# Designing a minibinder for threonylcarbamoyl-AMP synthase

How does one small protein suit a surface that mixes positive charges, polar hydroxyls and oily patches? This site on threonylcarbamoyl-AMP synthase from Pseudomonadota poses that question to a 63-residue minibinder. All structures and outcomes here are computed predictions, not measurements.

Target: MLVTCEISAIAEQAKQGKVIAYPTEAVFGLGCLPDNKQALQRLLDIKQRPIEKGLILIAANFEQVRPYLAPNIQPTTEQMTPNNITWVFPVADNVSPLLRGRFDSIAIRISKHPLVQALCNSLDSPLTSTSANITGESPCYSAQAVVEQFQDQPLAPDAVLDGPTSGQLNPTEIRDAISGKTLRHS

Starting binder: MKLTKKEREKLLIFLFEEYGFDEEEDADFYEALMVIKEYGLEANEETANELKKEYKEWKKENQ

Co-folded model of the target and the binder:
Amino acid sequence: MLVTCEISAIAEQAKQGKVIAYPTEAVFGLGCLPDNKQALQRLLDIKQRPIEKGLILIAANFEQVRPYLAPNIQPTTEQMTPNNITWVFPVADNVSPLLRGRFDSIAIRISKHPLVQALCNSLDSPLTSTSANITGESPCYSAQAVVEQFQDQPLAPDAVLDGPTSGQLNPTEIRDAISGKTLRHS
Amino acid sequence: MKLTKKEREKLLIFLFEEYGFDEEEDADFYEALMVIKEYGLEANEETANELKKEYKEWKKENQ
Repeated sequence: MLVTCEISAIAEQAKQGKVIAYPTEAVFGLGCLPDNKQALQRLLDIKQRPIEKGLILIAANFEQVRPYLAPNIQPTTEQMTPNNITWVFPVADNVSPLLRGRFDSIAIRISKHPLVQALCNSLDSPLTSTSANITGESPCYSAQAVVEQFQDQPLAPDAVLDGPTSGQLNPTEIRDAISGKTLRHS
Repeated sequence: MKLTKKEREKLLIFLFEEYGFDEEEDADFYEALMVIKEYGLEANEETANELKKEYKEWKKENQ
């Protein structure tokens, strides 16, 4: 497992179709490039979860996620603003089941975390996002915790961006993008 | 919409055993909401919490 604070080194791992861990607002996230089906499958195997589950997209800006959303979406200013809200949008028809699951929607978040911004801008792409832990285990709050959780496992993330979370204690708010209704409060 | 007792039991097993929904992870919670919607229930935090409570009681009775 490569551990580094260098954005370019972590971005290069993702460009090679590898699975990376990175800090987010609350916990370390696990991700890969969303268009790489082999990377998506490897991510699910590392998580030890059934492959039919959908994933969240985390991004630096709304334009990075627009290709994954149904056509003709007119986002509000709030939906385009980096924040701590996960928005549920209608999904584009051609999005892989490994990313969308079996649903007609997709969840996205435009993150204000500086390291997520730097990663996604370096990649010019969103990342898939799920917690960087084995399903059923505790979340990781540091690069060291990620290393420790996966060091005795047959599969592990290929790289970890060493940097702090933003220290947020609660999960994100989840909102329906079309109706604006809150589905889960922060 | 009302589910039969058997349909509701299937939903509980599907959410909490097959999907492993027992997480505060955003992706898992989002997926649980979408499954709840498929069963015709209102897909929100209140419904998800009610179902989790029902599953815990069901599990105690069916060890």

Each variant edits the parent sequence, the best binder so far. Residues numbered 47 or higher below are the target's; the rest are the binder's.

## E38->R

Problem: Binder E38, in helix 2, forms a salt bridge with target R102 and rests against F103. What does reversing its charge do?

Solution: The edit is predicted to weaken binding and is dropped. No reliable complex emerges, though repulsion between the arginines is plausible.

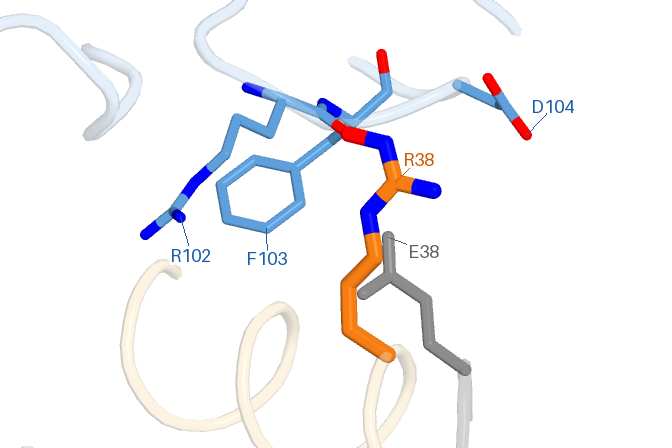
E38->R beside target R102 and F103, with the old side chain gray, the new one orange and target residues blue. In every panel, a dashed line is a polar contact in that particular model; some don't hold up in repeat predictions, and the text doesn't count them.

## F14->E and Y19->M

Problem: In helix 1, F14 grazes target R102, while Y19 hydrogen-bonds to R102 and, through backbone, K53. How do glutamate and methionine compare?

Solution: This variant is more likely to bind, by the model, and becomes the parent sequence. E14 pairs with target R102, M19 lies against K53, and L33 reaches I174, although E25 loses its bridge to K47. Either charge pairing or flexible packing could be responsible.

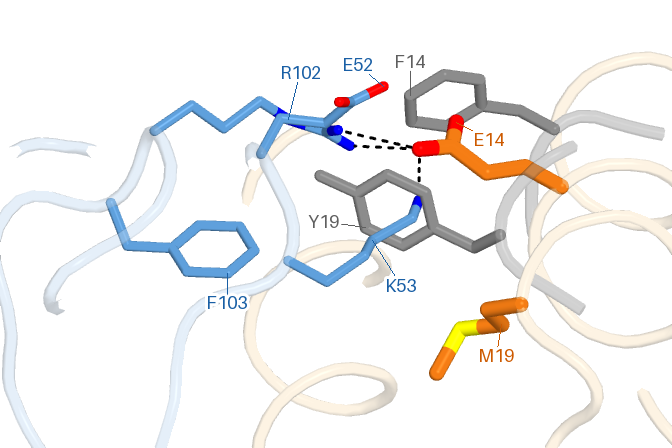
F14->E and Y19->M near target K53 and R102.

## E24->N

Problem: Loop residue E24 only brushes target P171 and R184. Does a shorter, neutral side chain matter?

Solution: The edit is predicted to strengthen binding and is kept. N24 still just brushes P171, so the contacts leave the gain unexplained.

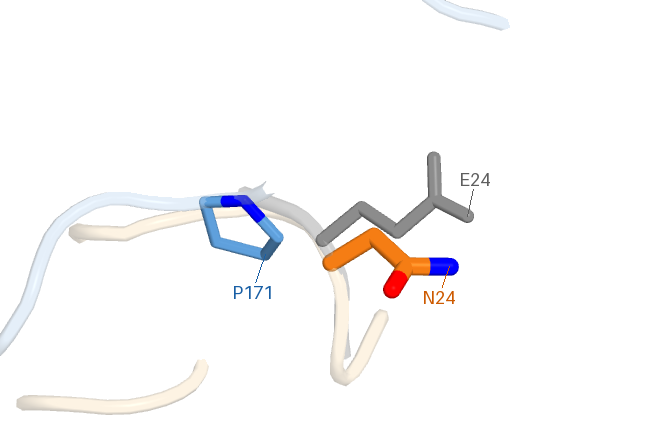
E24->N near target P171.

## E23->P, E25->G and N44->D

Problem: In the loops, E23 makes a backbone hydrogen bond to target R184, E25 hydrogen-bonds to S131, and N44 touches L183. What if all three change?

Solution: Binding is predicted to weaken, so the parent sequence stays. D44 gains a salt bridge to target K181, but P23 and G25 give up those hydrogen bonds, which may cost more.

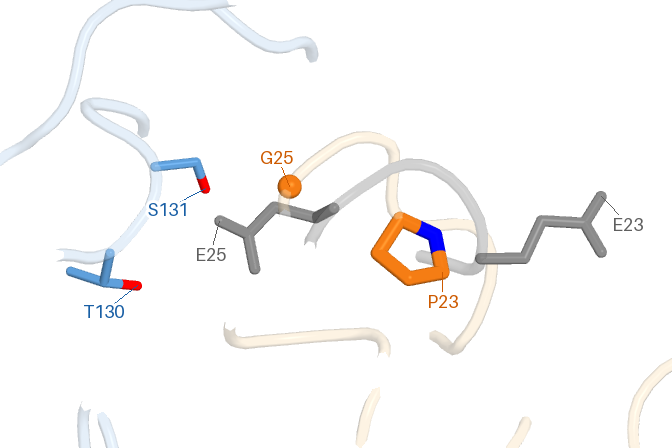
E23->P and E25->G with target T130 and S131.

## E25->G, E31->F and N44->D

Problem: E25 contacts target S131, and N44 contacts L183. In helix 2, E31 bridges to R49 and K53 and touches F103. What if phenylalanine there accompanies the two loop edits?

Solution: The variant is far less likely to bind, by the model, and is discarded. With no dependable structure and three edits, the cause remains open.

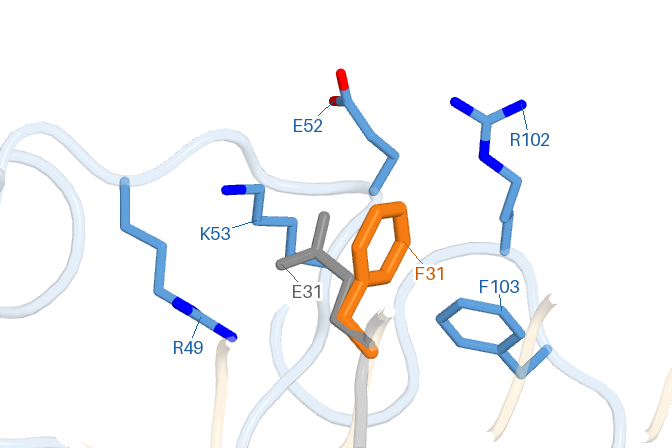
E31->F among target R49, K53 and F103.

## N24->F and L33->Q

Problem: N24 skims target P171, while L33 in helix 2 nestles against I174 and L183. Can the first turn oily and the second polar?

Solution: The pair is predicted to weaken binding greatly and is set aside. The binder cannot be placed confidently; an amide may suit that hydrophobic patch poorly, but F24 could also contribute.

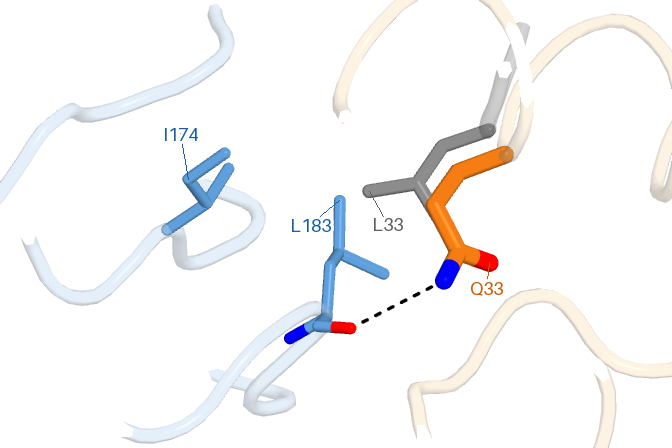
L33->Q beside target I174 and L183.

## E42->D

Problem: Loop residue E42 forms a salt bridge with target K181. What happens with the same charge, one carbon shorter?

Solution: The model makes this variant less likely to bind, and E42 stays. D42 has no lasting target contact, probably because it falls short of the lysine.

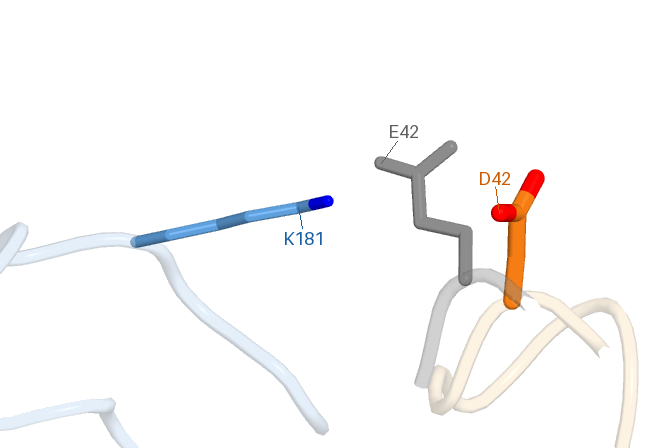
E42->D near target K181.

## D26->E, M34->L and E45->V

Problem: In helix 2, D26 engages target R109, R184 and T172, and M34 touches F103. In helix 3, E45 hydrogen-bonds to L183 and H185. How do these three edits fare?

Solution: Together they are predicted to weaken binding sharply, and none is kept. No trustworthy pose results. A longer acid might misalign its partners, and valine has no polar side chain, but neither effect is isolated.

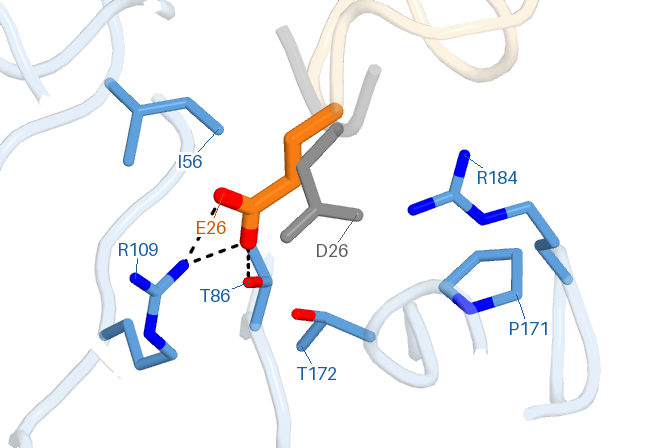
D26->E among target R109, T172 and R184.

## F29->Y and M34->L

Problem: F29 in helix 2 lies against target I174 and R184, and M34 against F103. What do an added hydroxyl and a branched side chain do?

Solution: The variant is much less likely to bind, by the model, and is dropped. Both positions keep their partners, but E31 and V35 lose target F103, and M19 loses its hydrogen bond to K53. Either edit may shift how the helix sits.

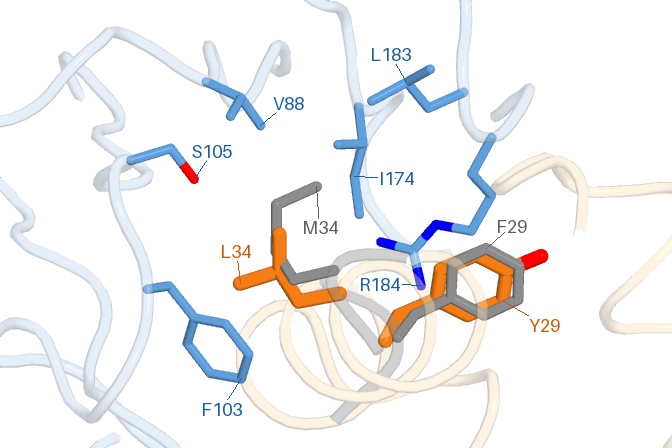
F29->Y and M34->L with target F103, I174 and R184.

## E31->F

Problem: E31 pairs with target R49 and K53 and touches F103. What does phenylalanine do on its own?

Solution: It is predicted to strengthen binding and joins the parent sequence. The ring lies against target E52, K53 and F103, while G20 and A27 gain backbone hydrogen bonds to K53 and R49. Better packing apparently outweighs the lost salt bridges, suggesting that the earlier setback depended on the accompanying loop edits.

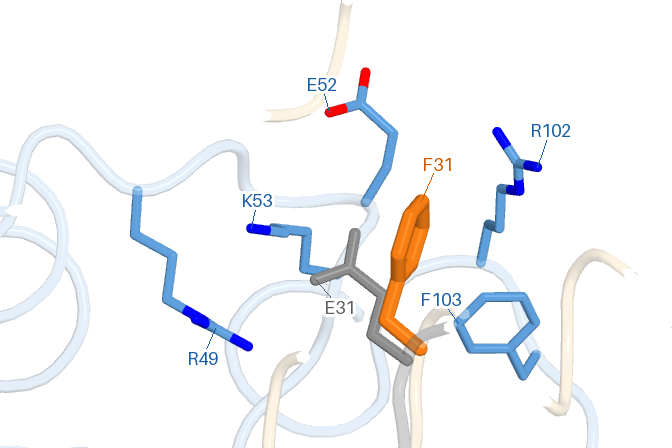
E31->F beside target E52, K53 and F103.

## L41->S

Problem: Loop residue L41 has no persistent target contact. What does a small polar replacement change?

Solution: Predicted binding is about the same, and L41 stays. Serine finds no steady partner either, which probably explains the indifference.

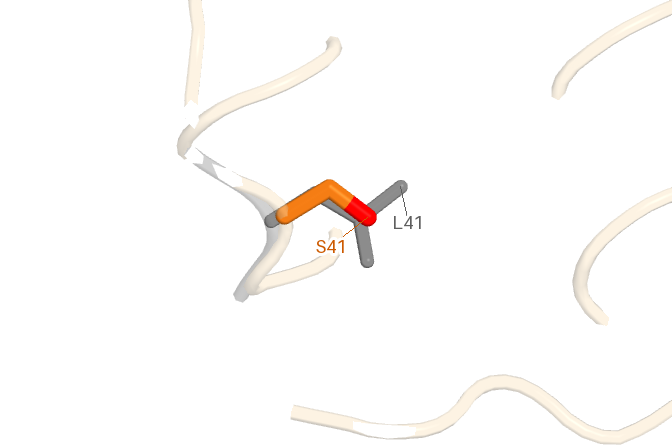
L41->S, with no target residue close enough to draw.

## E25->D and F29->I

Problem: E25 hydrogen-bonds to target T130 and S131, and F29 touches I174 and R184. What if both shrink?

Solution: This variant is less likely to bind, by the model, so the parent sequence stands. D25 adds salt bridges to target K47 and R49, I29 keeps the ring's partners, and D26 trades R184 for R109. Isoleucine may fill the space less well, though it is not tested alone.

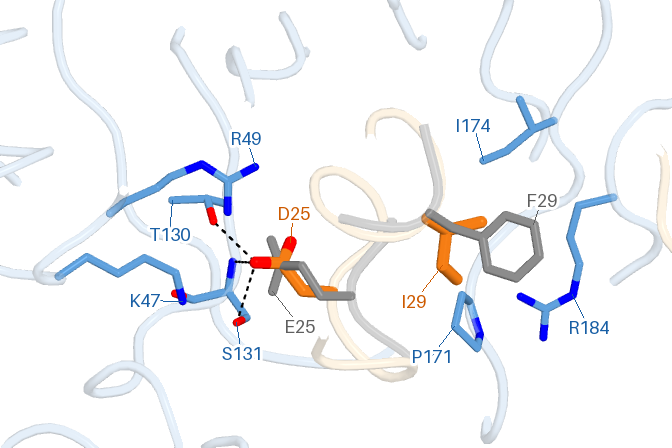
E25->D and F29->I with target K47, R49, I174 and R184.

## E25->F and M34->K

Problem: E25 bonds to target T130 and S131, while M34 covers V88 and F103. What if the first loses a charge and the second gains one?

Solution: The edits are predicted to weaken binding greatly and are discarded. F25 touches target S131 and P139 without the hydrogen bonds; K34 bonds to S105 but leaves V88. Both plausibly mismatch their surroundings.

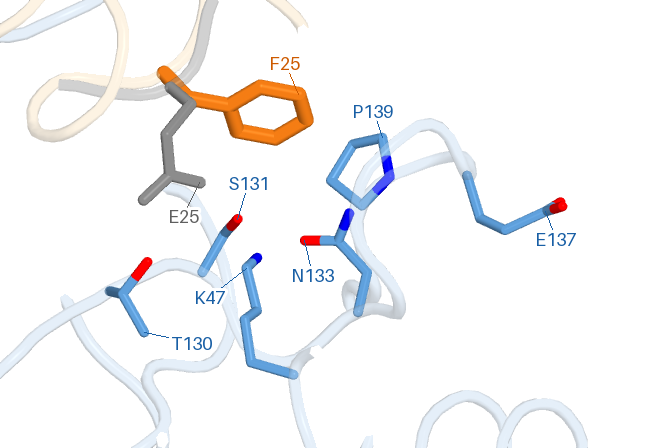
E25->F near target T130, S131 and P139.

## L12->R, E25->D and E42->D

Problem: L12 in helix 1 has no steady target partner, E25 bonds to T130 and S131, and E42 pairs with K181. How does arginine fare alongside two shortened acids?

Solution: The variant is more likely to bind, by the model, and all three edits carry forward. D25 keeps the hydrogen bonds and adds bridges to target K47 and R49; R12 and D42 make no stable contact. D25 is a plausible contributor, perhaps masked earlier by I29, but an indirect effect of R12 remains possible.

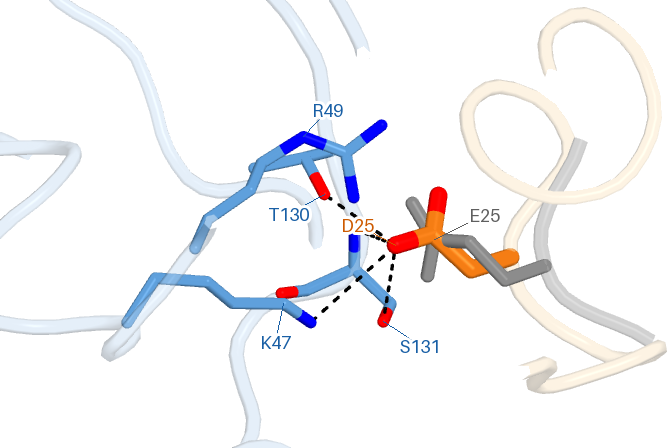
E25->D among target K47, R49, T130 and S131.

## E14->D, Y30->L and E38->I

Problem: E14 and E38 both pair with target R102. Y30, in helix 2, contacts V88, F103, I106 and A107 and hydrogen-bonds to S105. What follows from replacing all three?

Solution: Binding is predicted to weaken, and the edits are dropped. Both bridges to R102 vanish, and L30 retains only V88 and F103. Any of these losses could matter.

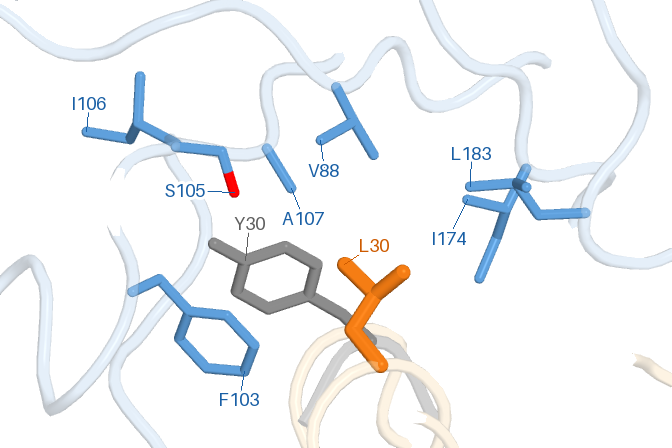
Y30->L near target V88, F103 and S105.

## Y30->M, L33->E and A43->Q

Problem: Y30 sits by target S105 and its hydrophobic neighbors, L33 touches I174 and L183, and loop residue A43 grazes L183. How do methionine, glutamate and glutamine fit?

Solution: By the model, this variant is far less likely to bind, and the parent sequence stays. M30 lacks the S105 bond, E33 loses I174, and E45 loses contacts along target L183 to H185, although Q43 touches L183. Removing the ring and charging an oily patch may both hurt.

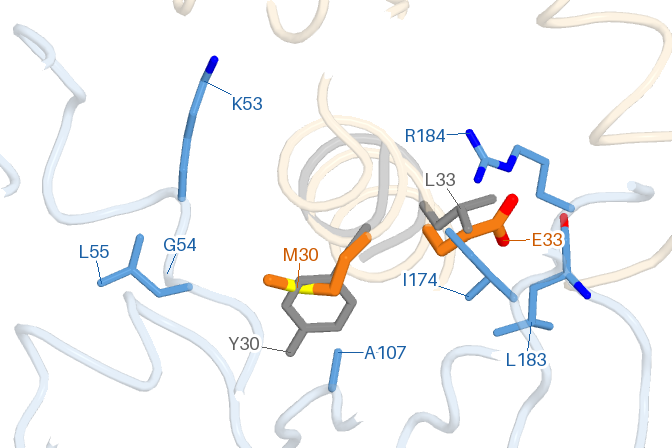
Y30->M and L33->E with target A107, I174 and L183.

## What this target asks of a binder

The best design carries L12->R, F14->E, Y19->M, E24->N, E25->D, E31->F and E42->D. By the model, it is far more likely to bind than the starting binder.

Final binder: MKLTKKEREKLRIELFEEMGFDENDDADFYFALMVIKEYGLDANEETANELKKEYKEWKKENQ

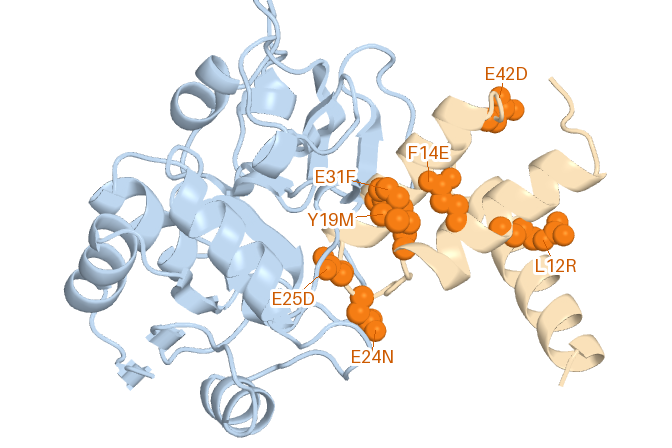
The final complex, with the target pale blue, the binder pale orange and edited side chains as orange spheres.

The predictions favor acids facing the target's positive charges: D25 at K47 and R49, D26 at R109 and R184, D28 at R49 and K53, and E14 and E38 at R102. They also favor neutral N24 over glutamate, and retain E45's hydrogen bonds to target L183 and H185.

Between these polar contacts they favor hydrophobic packing: M19 and F31 along target K53, Y30 and M34 around V88 and F103, and F29 and L33 against I174, with Y30 also bonding to S105.

They disfavor arginine at binder position 38. Less certainly, because these edits come in combinations, they discourage removing the acid at 25, putting polar side chains at 33 or 34, replacing Y30, and even conservative swaps at 26, 29 and 34.